# Editing a minibinder against SdhE

The target is FAD assembly factor SdhE.

Target sequence: MDEVELKRIIWRSRRGLLELDLQLERFVNEVLPTLNEQELAVYEQILMLPDWDFLEYVNGKSVCPDPELAEMIARIAAANAGSHGETNNNAAGIAERTTEAL

Starting binder: SKEIEKFFDEQLDILDENLEPDEQDDLEHMKRFKKIFLHDIKNGDYGLIRLIYLNALEAFRDFAKANPESKKAAELAIELLTKVYNRIMYN

Backbone model:
Amino acid sequence: MDEVELKRIIWRSRRGLLELDLQLERFVNEVLPTLNEQELAVYEQILMLPDWDFLEYVNGKSVCPDPELAEMIARIAAANAGSHGETNNNAAGIAERTTEAL
Amino acid sequence: SKEIEKFFDEQLDILDENLEPDEQDDLEHMKRFKKIFLHDIKNGDYGLIRLIYLNALEAFRDFAKANPESKKAAELAIELLTKVYNRIMYN
């Protein structure tokens, strides 16, 4: 996968919902670049999900009915398992960084 | 909120007119922010609107840093999003 394609997938991974963007952050930085073509195709299908459904799946509040997507979503959630405690004030952290840039 | 949605759509039209063919993801991101803002307004969650706006600014600024050839489009998107935010919060 070339660098331009990776950059486009990274851009599409910024969803706009605050908690979802934070949940995706570690996965996007650390796991996404290591995915093979089949795994990337699954991830791109996940990006087509309605964002509030995606957020509920990642948070474990409901289960995605497609088993292949559900497996990748579990990998996304697992990538952030260590960071959930470190980012407990996610809303405040995002506002602080953006305010400094302004 | 029909008034806010119409104003947002006007900003989306301006952005679309100024995008290169390979910059359509920027328009899709603005449409995503539109959905989120309208959802928050509908549910009365105005406290989240500021945080969502700041997250959107960060996203476009990060994109501009990573993709300097699209910096002008990202800056226009930020300008138009800011107009919508101000309309929501100060009207």
């Amino acid at each position: 996968m070339d660098e331009v394609e990776l950059k486009r997938i990274i851009w599409r991974s910024r969803r706009g919902l605050l908690e979802l963007d934070l949940q995706l952050e570690r996965f996007v930085n650390e796991v996404l670049p290591t995915l093979n073509e089949q795994e990337l195709a699954v991830y791109e299908q996940i990006l087509m999900l309605p964002d509030w459904d995606f957020l509920e799946y990642v948070n474990g509040k409901s289960v995605c009915p497609d088993p292949e997507l559900a497996e990748m979503i579990a990998r996304i959630a697992a990538a952030n398992a260590g960071s959930h405690g470190e980012t407990n004030n996610n809303a405040a952290g995002i506002a602080e960084r953006t305010t400094e840039a302004l | 909120s029909k008034e806010i949605e119409k104003f947002f759509d006007e900003q989306l039209d301006i952005l679309d007119e100024n995008l290169e063919p390979d910059e359509q993801d920027d328009l899709e991101h603005m449409k995503r922010f539109k959905k989120i803002f309208l959802h928050d307004i509908k549910n009365g969650d105005y406290g989240l609107i500021r945080l969502i706006y700041l997250n959107a600014l960060e996203a476009f600024r990060d994109f501009a840093k990573a993709n300097p050839e699209s910096k002008k489009a990202a800056e226009l998107a930020i300008e138009l999003l800011t107009k919508v935010y101000n309309r929501i919060m100060y009207n």

All structures and binding changes here are computed predictions, not laboratory measurements.

## Step 1: Arg32→Asp + Ile36→Tyr + Asn55→His

Q: Binder Arg32 touches target Arg15 and Asp51, Ile36 meets target Gly16 and Leu17, and Asn55 hydrogen-bonds to target Gly16 and Asp21. What would you expect Arg32→Asp + Ile36→Tyr + Asn55→His to do to binding?

A: Weaken it, by prediction, so the starting binder remains the current lead. The variant has no reliable modelled placement. Asp32 may repel target Asp51, but no edit can be singled out.

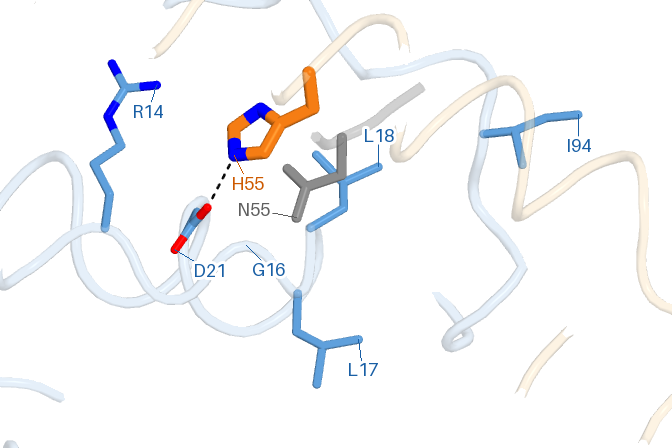
Asn55→His near target Gly16, Leu18 and Asp21, with the old side chain gray, the new one orange and target residues blue. The close-ups each come from a single predicted structure, whose polar contacts are dashed; the text goes by what most predictions agree on, which may be fewer bonds.

## Step 2: Asp26→Leu + Met30→Tyr + Lys72→Ala

Q: Binder Asp26 hydrogen-bonds to target Trp11, while binder Met30 and Lys72 have no consistent target partner. Does Asp26→Leu + Met30→Tyr + Lys72→Ala improve the fit?

A: No, predicted binding worsens, and the edits are dropped. The modelled complex is too uncertain to show why.

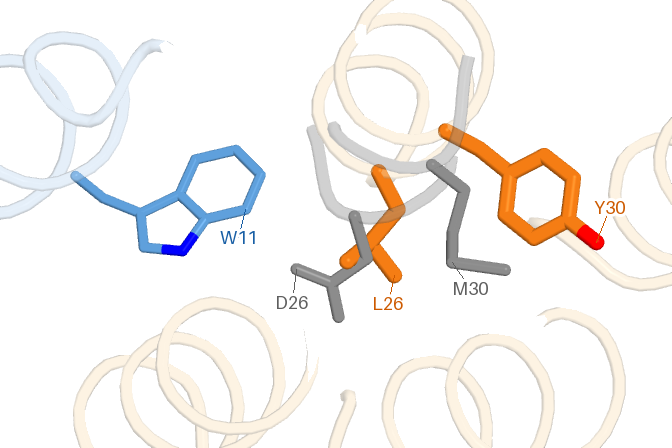
Asp26→Leu + Met30→Tyr with target Trp11.

## Step 3: Ile52→His

Q: Binder Ile52, on helix 3, rests against target Leu18. Would swapping the current lead for the Ile52→His variant improve our hit?

A: Yes, a large predicted improvement, and it becomes the current lead. His52 touches both target Leu17 and Leu18 and hydrogen-bonds to the latter's backbone. Its ring probably helps by combining packing with a polar bond that isoleucine cannot make.

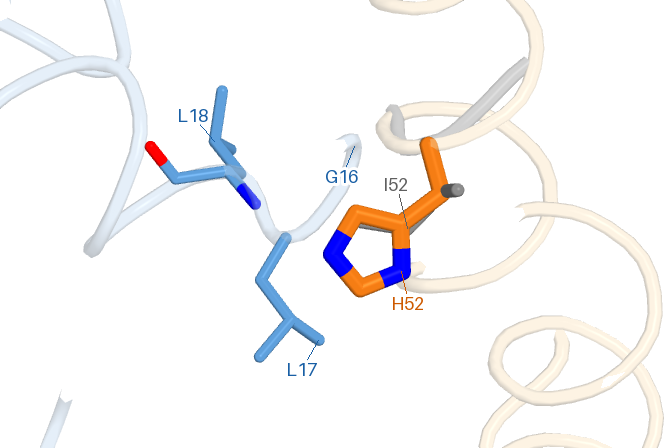
Ile52→His beside target Gly16, Leu17 and Leu18.

## Step 4: Asp26→Leu

Q: Binder Asp26, on helix 2, hydrogen-bonds to target Trp11. Asp26→Leu alone: keep or toss?

A: Toss; predicted binding worsens. Leu26 only grazes the tryptophan. Losing the hydrogen bond may be the cost, although binder His29 gains one to the same residue.

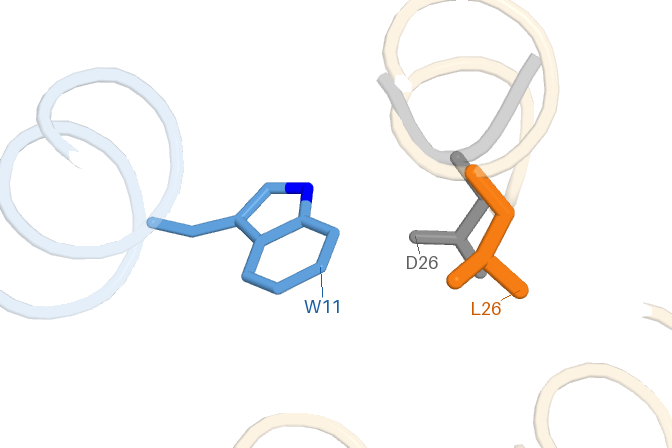
Asp26→Leu beside target Trp11.

## Step 5: Arg32→Val

Q: Binder Arg32 lies against target Arg15 despite their like charges, bonds to its backbone and forms a salt bridge with target Asp51. Is binding lower or higher after Arg32→Val?

A: Lower, as modelled, so arginine stays. Val32 hardly reaches either partner and is probably too short and nonpolar to replace those contacts.

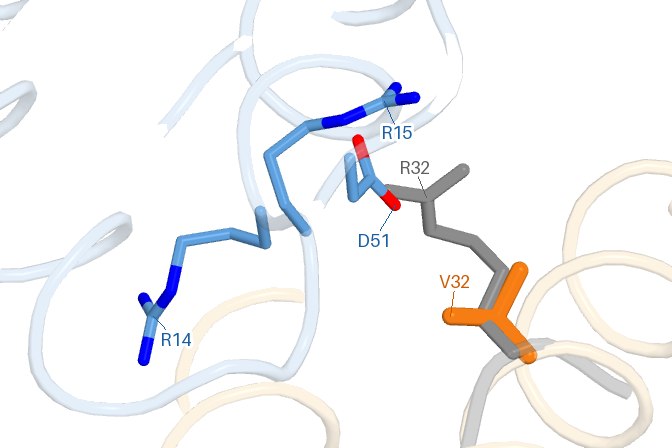
Arg32→Val near target Arg14, Arg15 and Asp51.

## Step 6: Ala59→Glu

Q: Binder Ala59, on helix 3, nestles against target Trp11 and Arg14. Would the Ala59→Glu variant lose grip on the target?

A: Yes, its grip is predicted to loosen, so alanine stays. Glu59 adds a salt bridge to target Arg14 and a hydrogen bond to the target's Gly16 backbone, but approaches target Asp21. Repulsion and the cost of burying a charge may outweigh the new bonds.

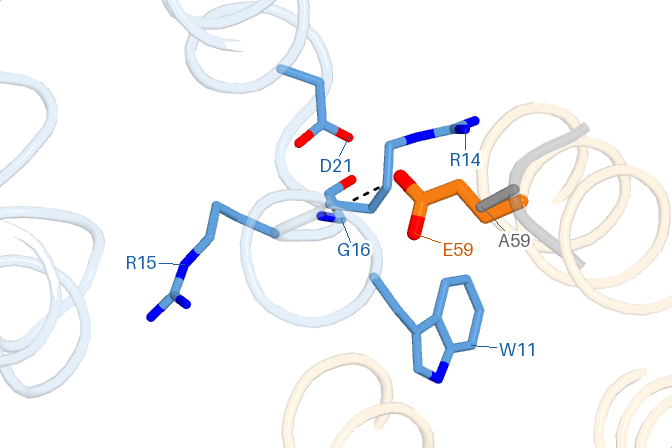
Ala59→Glu among target Trp11, Arg14, Gly16 and Asp21.

## Step 7: Asp25→Glu + Ile36→Gln + Glu58→Arg

Q: Binder Asp25 pairs with target Arg12, Ile36 covers target Gly16 and Leu17, and Glu58 bonds to target Arg97 and Thr98. What would you expect from Asp25→Glu + Ile36→Gln + Glu58→Arg?

A: Much weaker predicted binding, so the current lead stands. Binder Glu25 touches target Trp11 and Arg12 without a salt bridge, and Gln36 only skims its old partners. Binder Arg58 pairs with the target's own Glu25 but nears target Arg14. Lost packing and repulsion could both contribute.

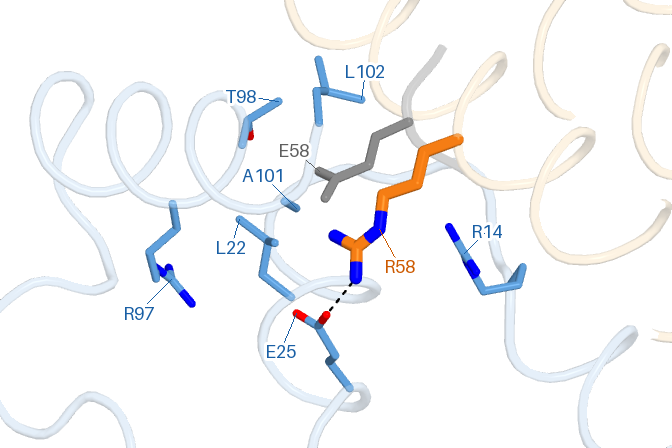
Glu58→Arg with target Arg14, Glu25, Arg97 and Thr98.

## Step 8: His39→Trp

Q: Binder His39, on helix 2, leans on target Trp52. Does His39→Trp improve complementarity?

A: No, computed binding worsens, and histidine stays. Trp39 meets the same target residue, so the contacts leave the loss unexplained.

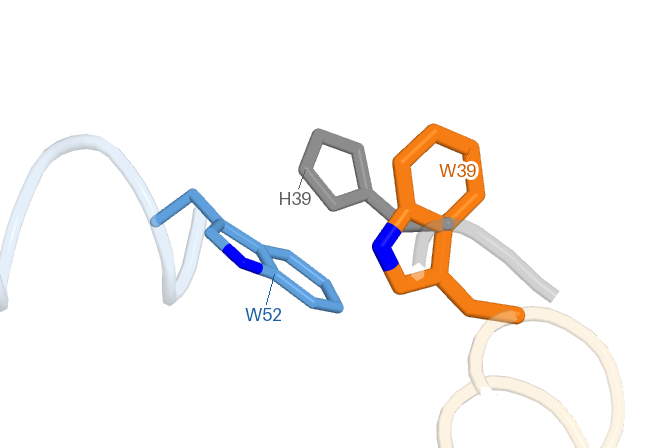
His39→Trp beside target Trp52.

## Step 9: Asp26→Lys + Arg32→Lys + Phe33→Asn

Q: Binder Asp26 bonds to target Trp11, Arg32 holds target Arg15 and Asp51, and Phe33 covers target Gly16. Would adopting Asp26→Lys + Arg32→Lys + Phe33→Asn improve our hit?

A: No, it is a large predicted setback and is discarded. No dependable bound arrangement emerges, and this step cannot apportion the loss among the edits.

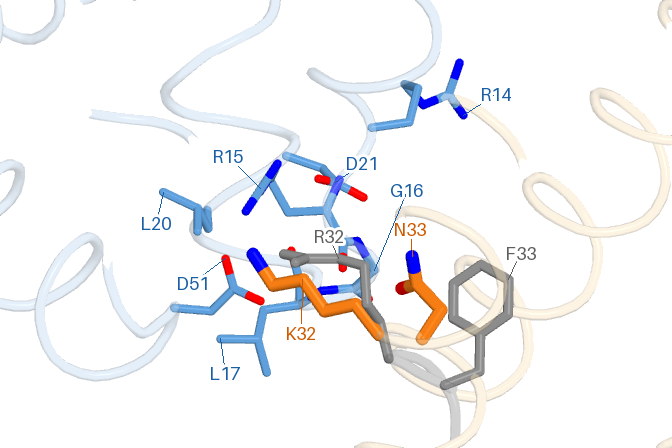
Arg32→Lys + Phe33→Asn, overlaid on the earlier design's pose, near target Arg15, Gly16 and Asp51.

## Step 10: Ile36→Met + Leu51→Ser + Glu58→Asp

Q: Binder Ile36 touches target Gly16 and Leu17, Leu51 meets target Leu18, and Glu58 bonds to target Arg97 and Thr98. Ile36→Met + Leu51→Ser + Glu58→Asp: keep or toss?

A: Toss; predicted binding falls sharply. Met36 preserves its packing, but Ser51 scarcely reaches target Leu18 and Asp58 loses both bonds. Reduced hydrophobic cover on that leucine is one possible cause.

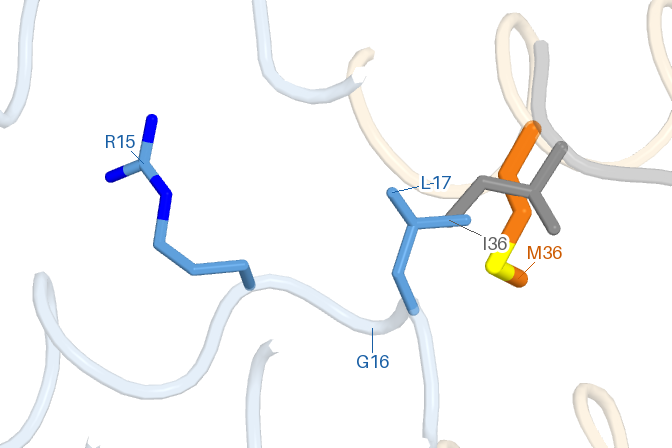
Ile36→Met against target Arg15, Gly16 and Leu17.

## Step 11: His29→Phe + Asn55→Leu + Glu58→Arg

Q: Binder His29 hydrogen-bonds to the target backbone at Trp11 and Arg14, Asn55 to target Gly16 and Asp21, and Glu58 pairs with target Arg97. Is binding lower or higher after His29→Phe + Asn55→Leu + Glu58→Arg?

A: Far lower, by prediction, so none is kept. Phe29 spreads over target Trp11 and Arg14 through Gly16, Leu55 touches target Gly16 and Leu18, and Arg58 meets target Ala101. This packing apparently cannot repay the lost polar bonds.

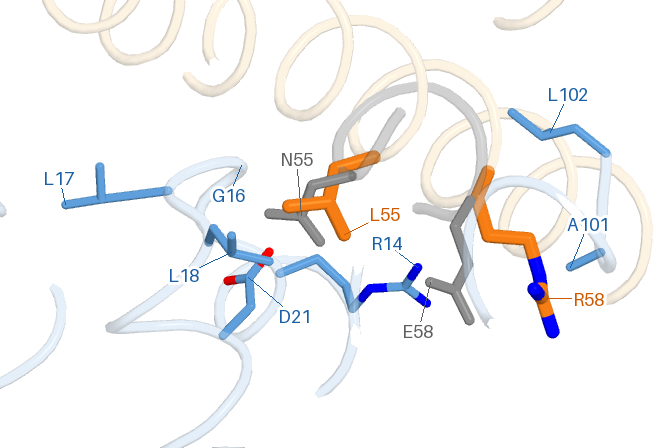
Asn55→Leu + Glu58→Arg near target Gly16, Leu18, Asp21 and Ala101.

## Step 12: Phe33→Asn

Q: Binder Phe33 lies over Gly16 in the target's loop. Would Phe33→Asn alone cost the binder grip?

A: Yes, its modelled grip loosens greatly, and the edit is rejected. The variant cannot be placed reliably. Glycine leaves the backbone exposed, which probably suits a large nonpolar cover better than a small amide.

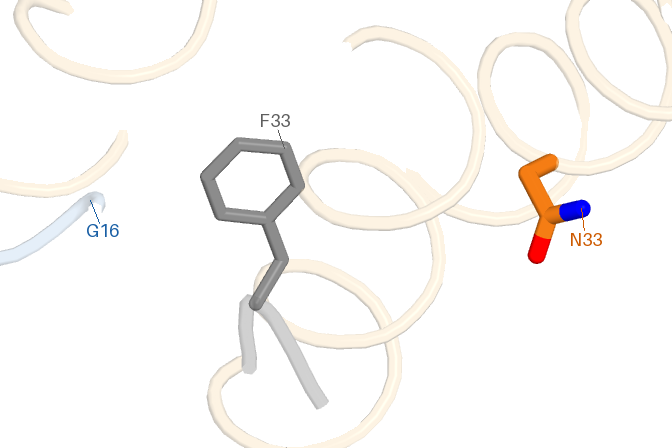
Phe33→Asn, overlaid on the earlier design's pose, beside target Gly16.

## Step 13: Asn55→Tyr + Phe60→Ile + Ala66→Tyr

Q: Binder Asn55 bonds to target Gly16 and Asp21, Phe60 touches target Trp11, and Ala66's backbone bonds to target Lys7. What would you expect from Asn55→Tyr + Phe60→Ile + Ala66→Tyr?

A: Much weaker computed binding, leaving the current lead in place. Tyr55 keeps the bond to target Asp21 but loses the one to Gly16, while binder Ile60 and Tyr66 make no lasting contact. Binder His52 also loses its bond to the target backbone, perhaps through crowding by Tyr55.

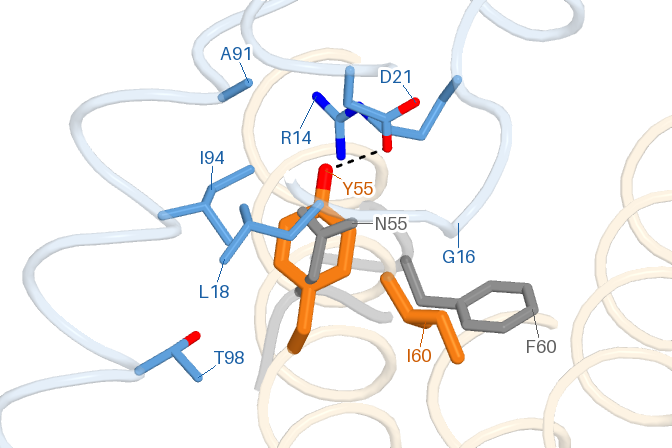
Asn55→Tyr + Phe60→Ile with target Gly16, Leu18, Asp21 and Ile94.

## Step 14: Glu58→Ile

Q: Binder Glu58 has a salt bridge to target Arg97 and a hydrogen bond to target Thr98. Does Glu58→Ile improve complementarity?

A: No, predicted binding is about the same, and the current lead stays. Ile58 rests against both partners, while binder Asp62 picks up a salt bridge to target Arg97, which may compensate.

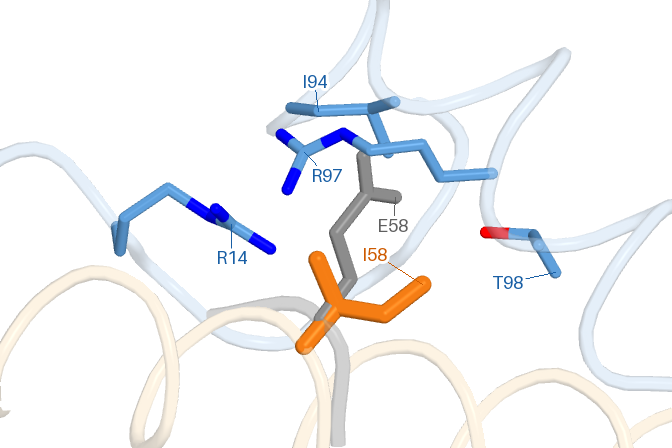
Glu58→Ile beside target Arg97 and Thr98.

## Step 15: Arg32→Tyr

Q: Binder Arg32 links the target's Arg15 backbone and Asp51. Would swapping the current lead for the Arg32→Tyr variant improve our hit?

A: No, a large setback is predicted, so arginine remains. The variant's placement is uncertain, but a rigid ring probably cannot reproduce arginine's flexible reach and hydrogen bonding.

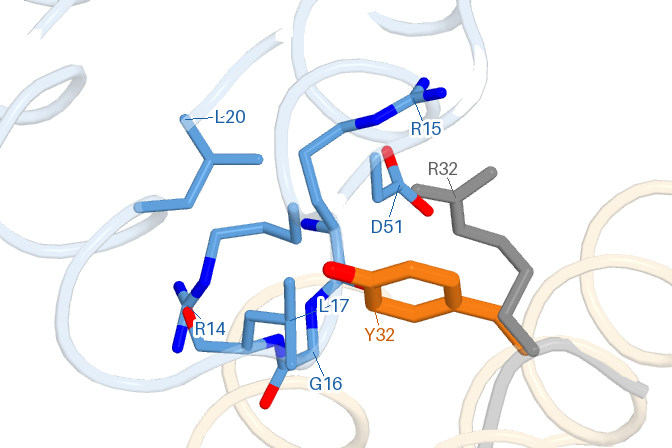
Arg32→Tyr, overlaid on the earlier design's pose, near target Arg15 and Asp51.

## Step 16: Asp26→Leu + Phe33→Met + Glu58→Ser

Q: Binder Asp26 bonds to target Trp11, Phe33 covers target Gly16, and Glu58 holds target Arg97 and Thr98. Asp26→Leu + Phe33→Met + Glu58→Ser: keep or toss?

A: Keep; predicted binding improves, making this the current lead. Met33 still covers target Gly16, while Leu26 just brushes target Trp11 and Ser58 grazes target Arg14. Binder Asp25 gains a salt bridge to target Arg8, and binder Arg32 loses its bridge to target Asp51. Flexible methionine may fit the loop better, but no edit earns individual credit, and Asp26→Leu alone is unfavorable.

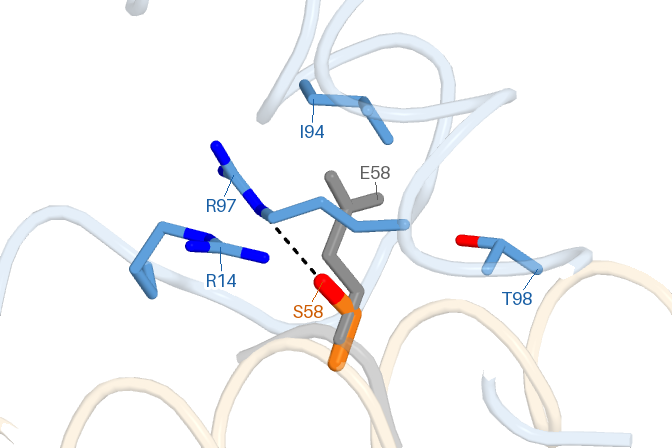
Glu58→Ser with target Arg14, Arg97 and Thr98.

## Step 17: Phe60→Tyr

Q: Binder Phe60, on helix 3, sits against target Trp11. Is binding lower or higher after Phe60→Tyr?

A: Far lower, as computed, so phenylalanine stays. No trustworthy complex emerges; the added hydroxyl may lack room or a bonding partner.

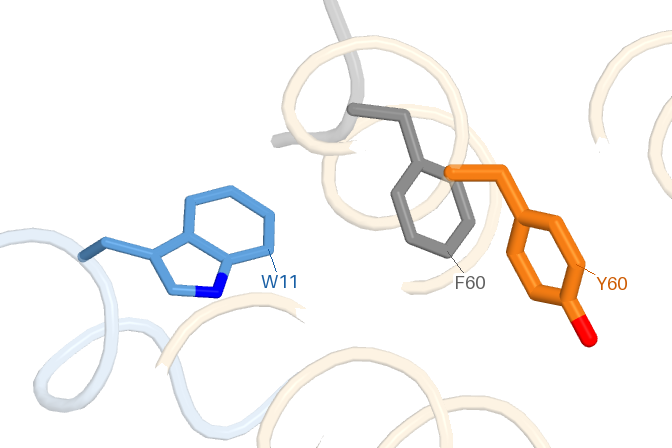
Phe60→Tyr, overlaid on the earlier design's pose, beside target Trp11.

## Asp26→Leu + Phe33→Met + Ile52→His + Glu58→Ser

The best design overall carries the edits of steps 3 and 16. It has a confidently modelled interface and is predicted to bind far better than the start.

Final binder: SKEIEKFFDEQLDILDENLEPDEQDLLEHMKRMKKIFLHDIKNGDYGLIRLHYLNALSAFRDFAKANPESKKAAELAIELLTKVYNRIMYN

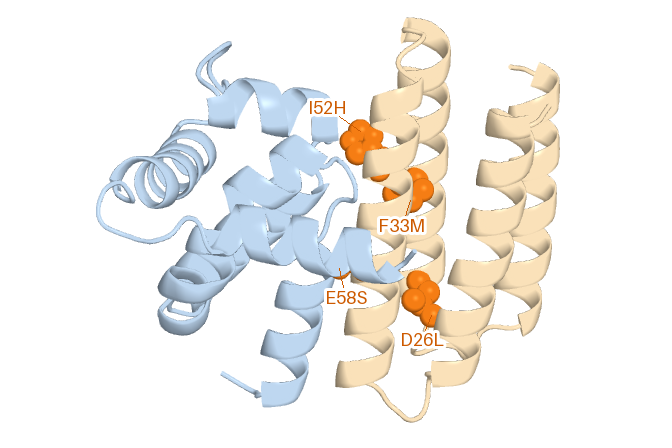
The whole final complex, with the target pale blue, the binder pale orange and side chains that differ from the start as orange spheres.

The predictions favor a binder whose helices 2 and 3 grip the target from Arg14 to Leu18. Binder His29, Arg32, His52 and Asn55 supply polar side chains that hydrogen-bond to this stretch's backbone, with His52 the clearest single gain. Around them, nonpolar binder Met33, Ile36 and Leu51 cover target Gly16, Leu17 and Leu18.

Target Trp11 is met by the binder's small Ala59 and aromatic Phe60 and Phe63. Acidic binder Asp25 and Asp62 pair with target Arg8 and Arg14, and binder His39 rests on target Trp52. Binder position 58 can do without its salt bridge.

In the binder, the predictions disfavor valine or tyrosine at 32, asparagine at 33, tryptophan at 39, glutamate at 59 and tyrosine at 60. Replacing Asn55 or placing arginine at 58 also looks risky, though those edits appear only in combinations.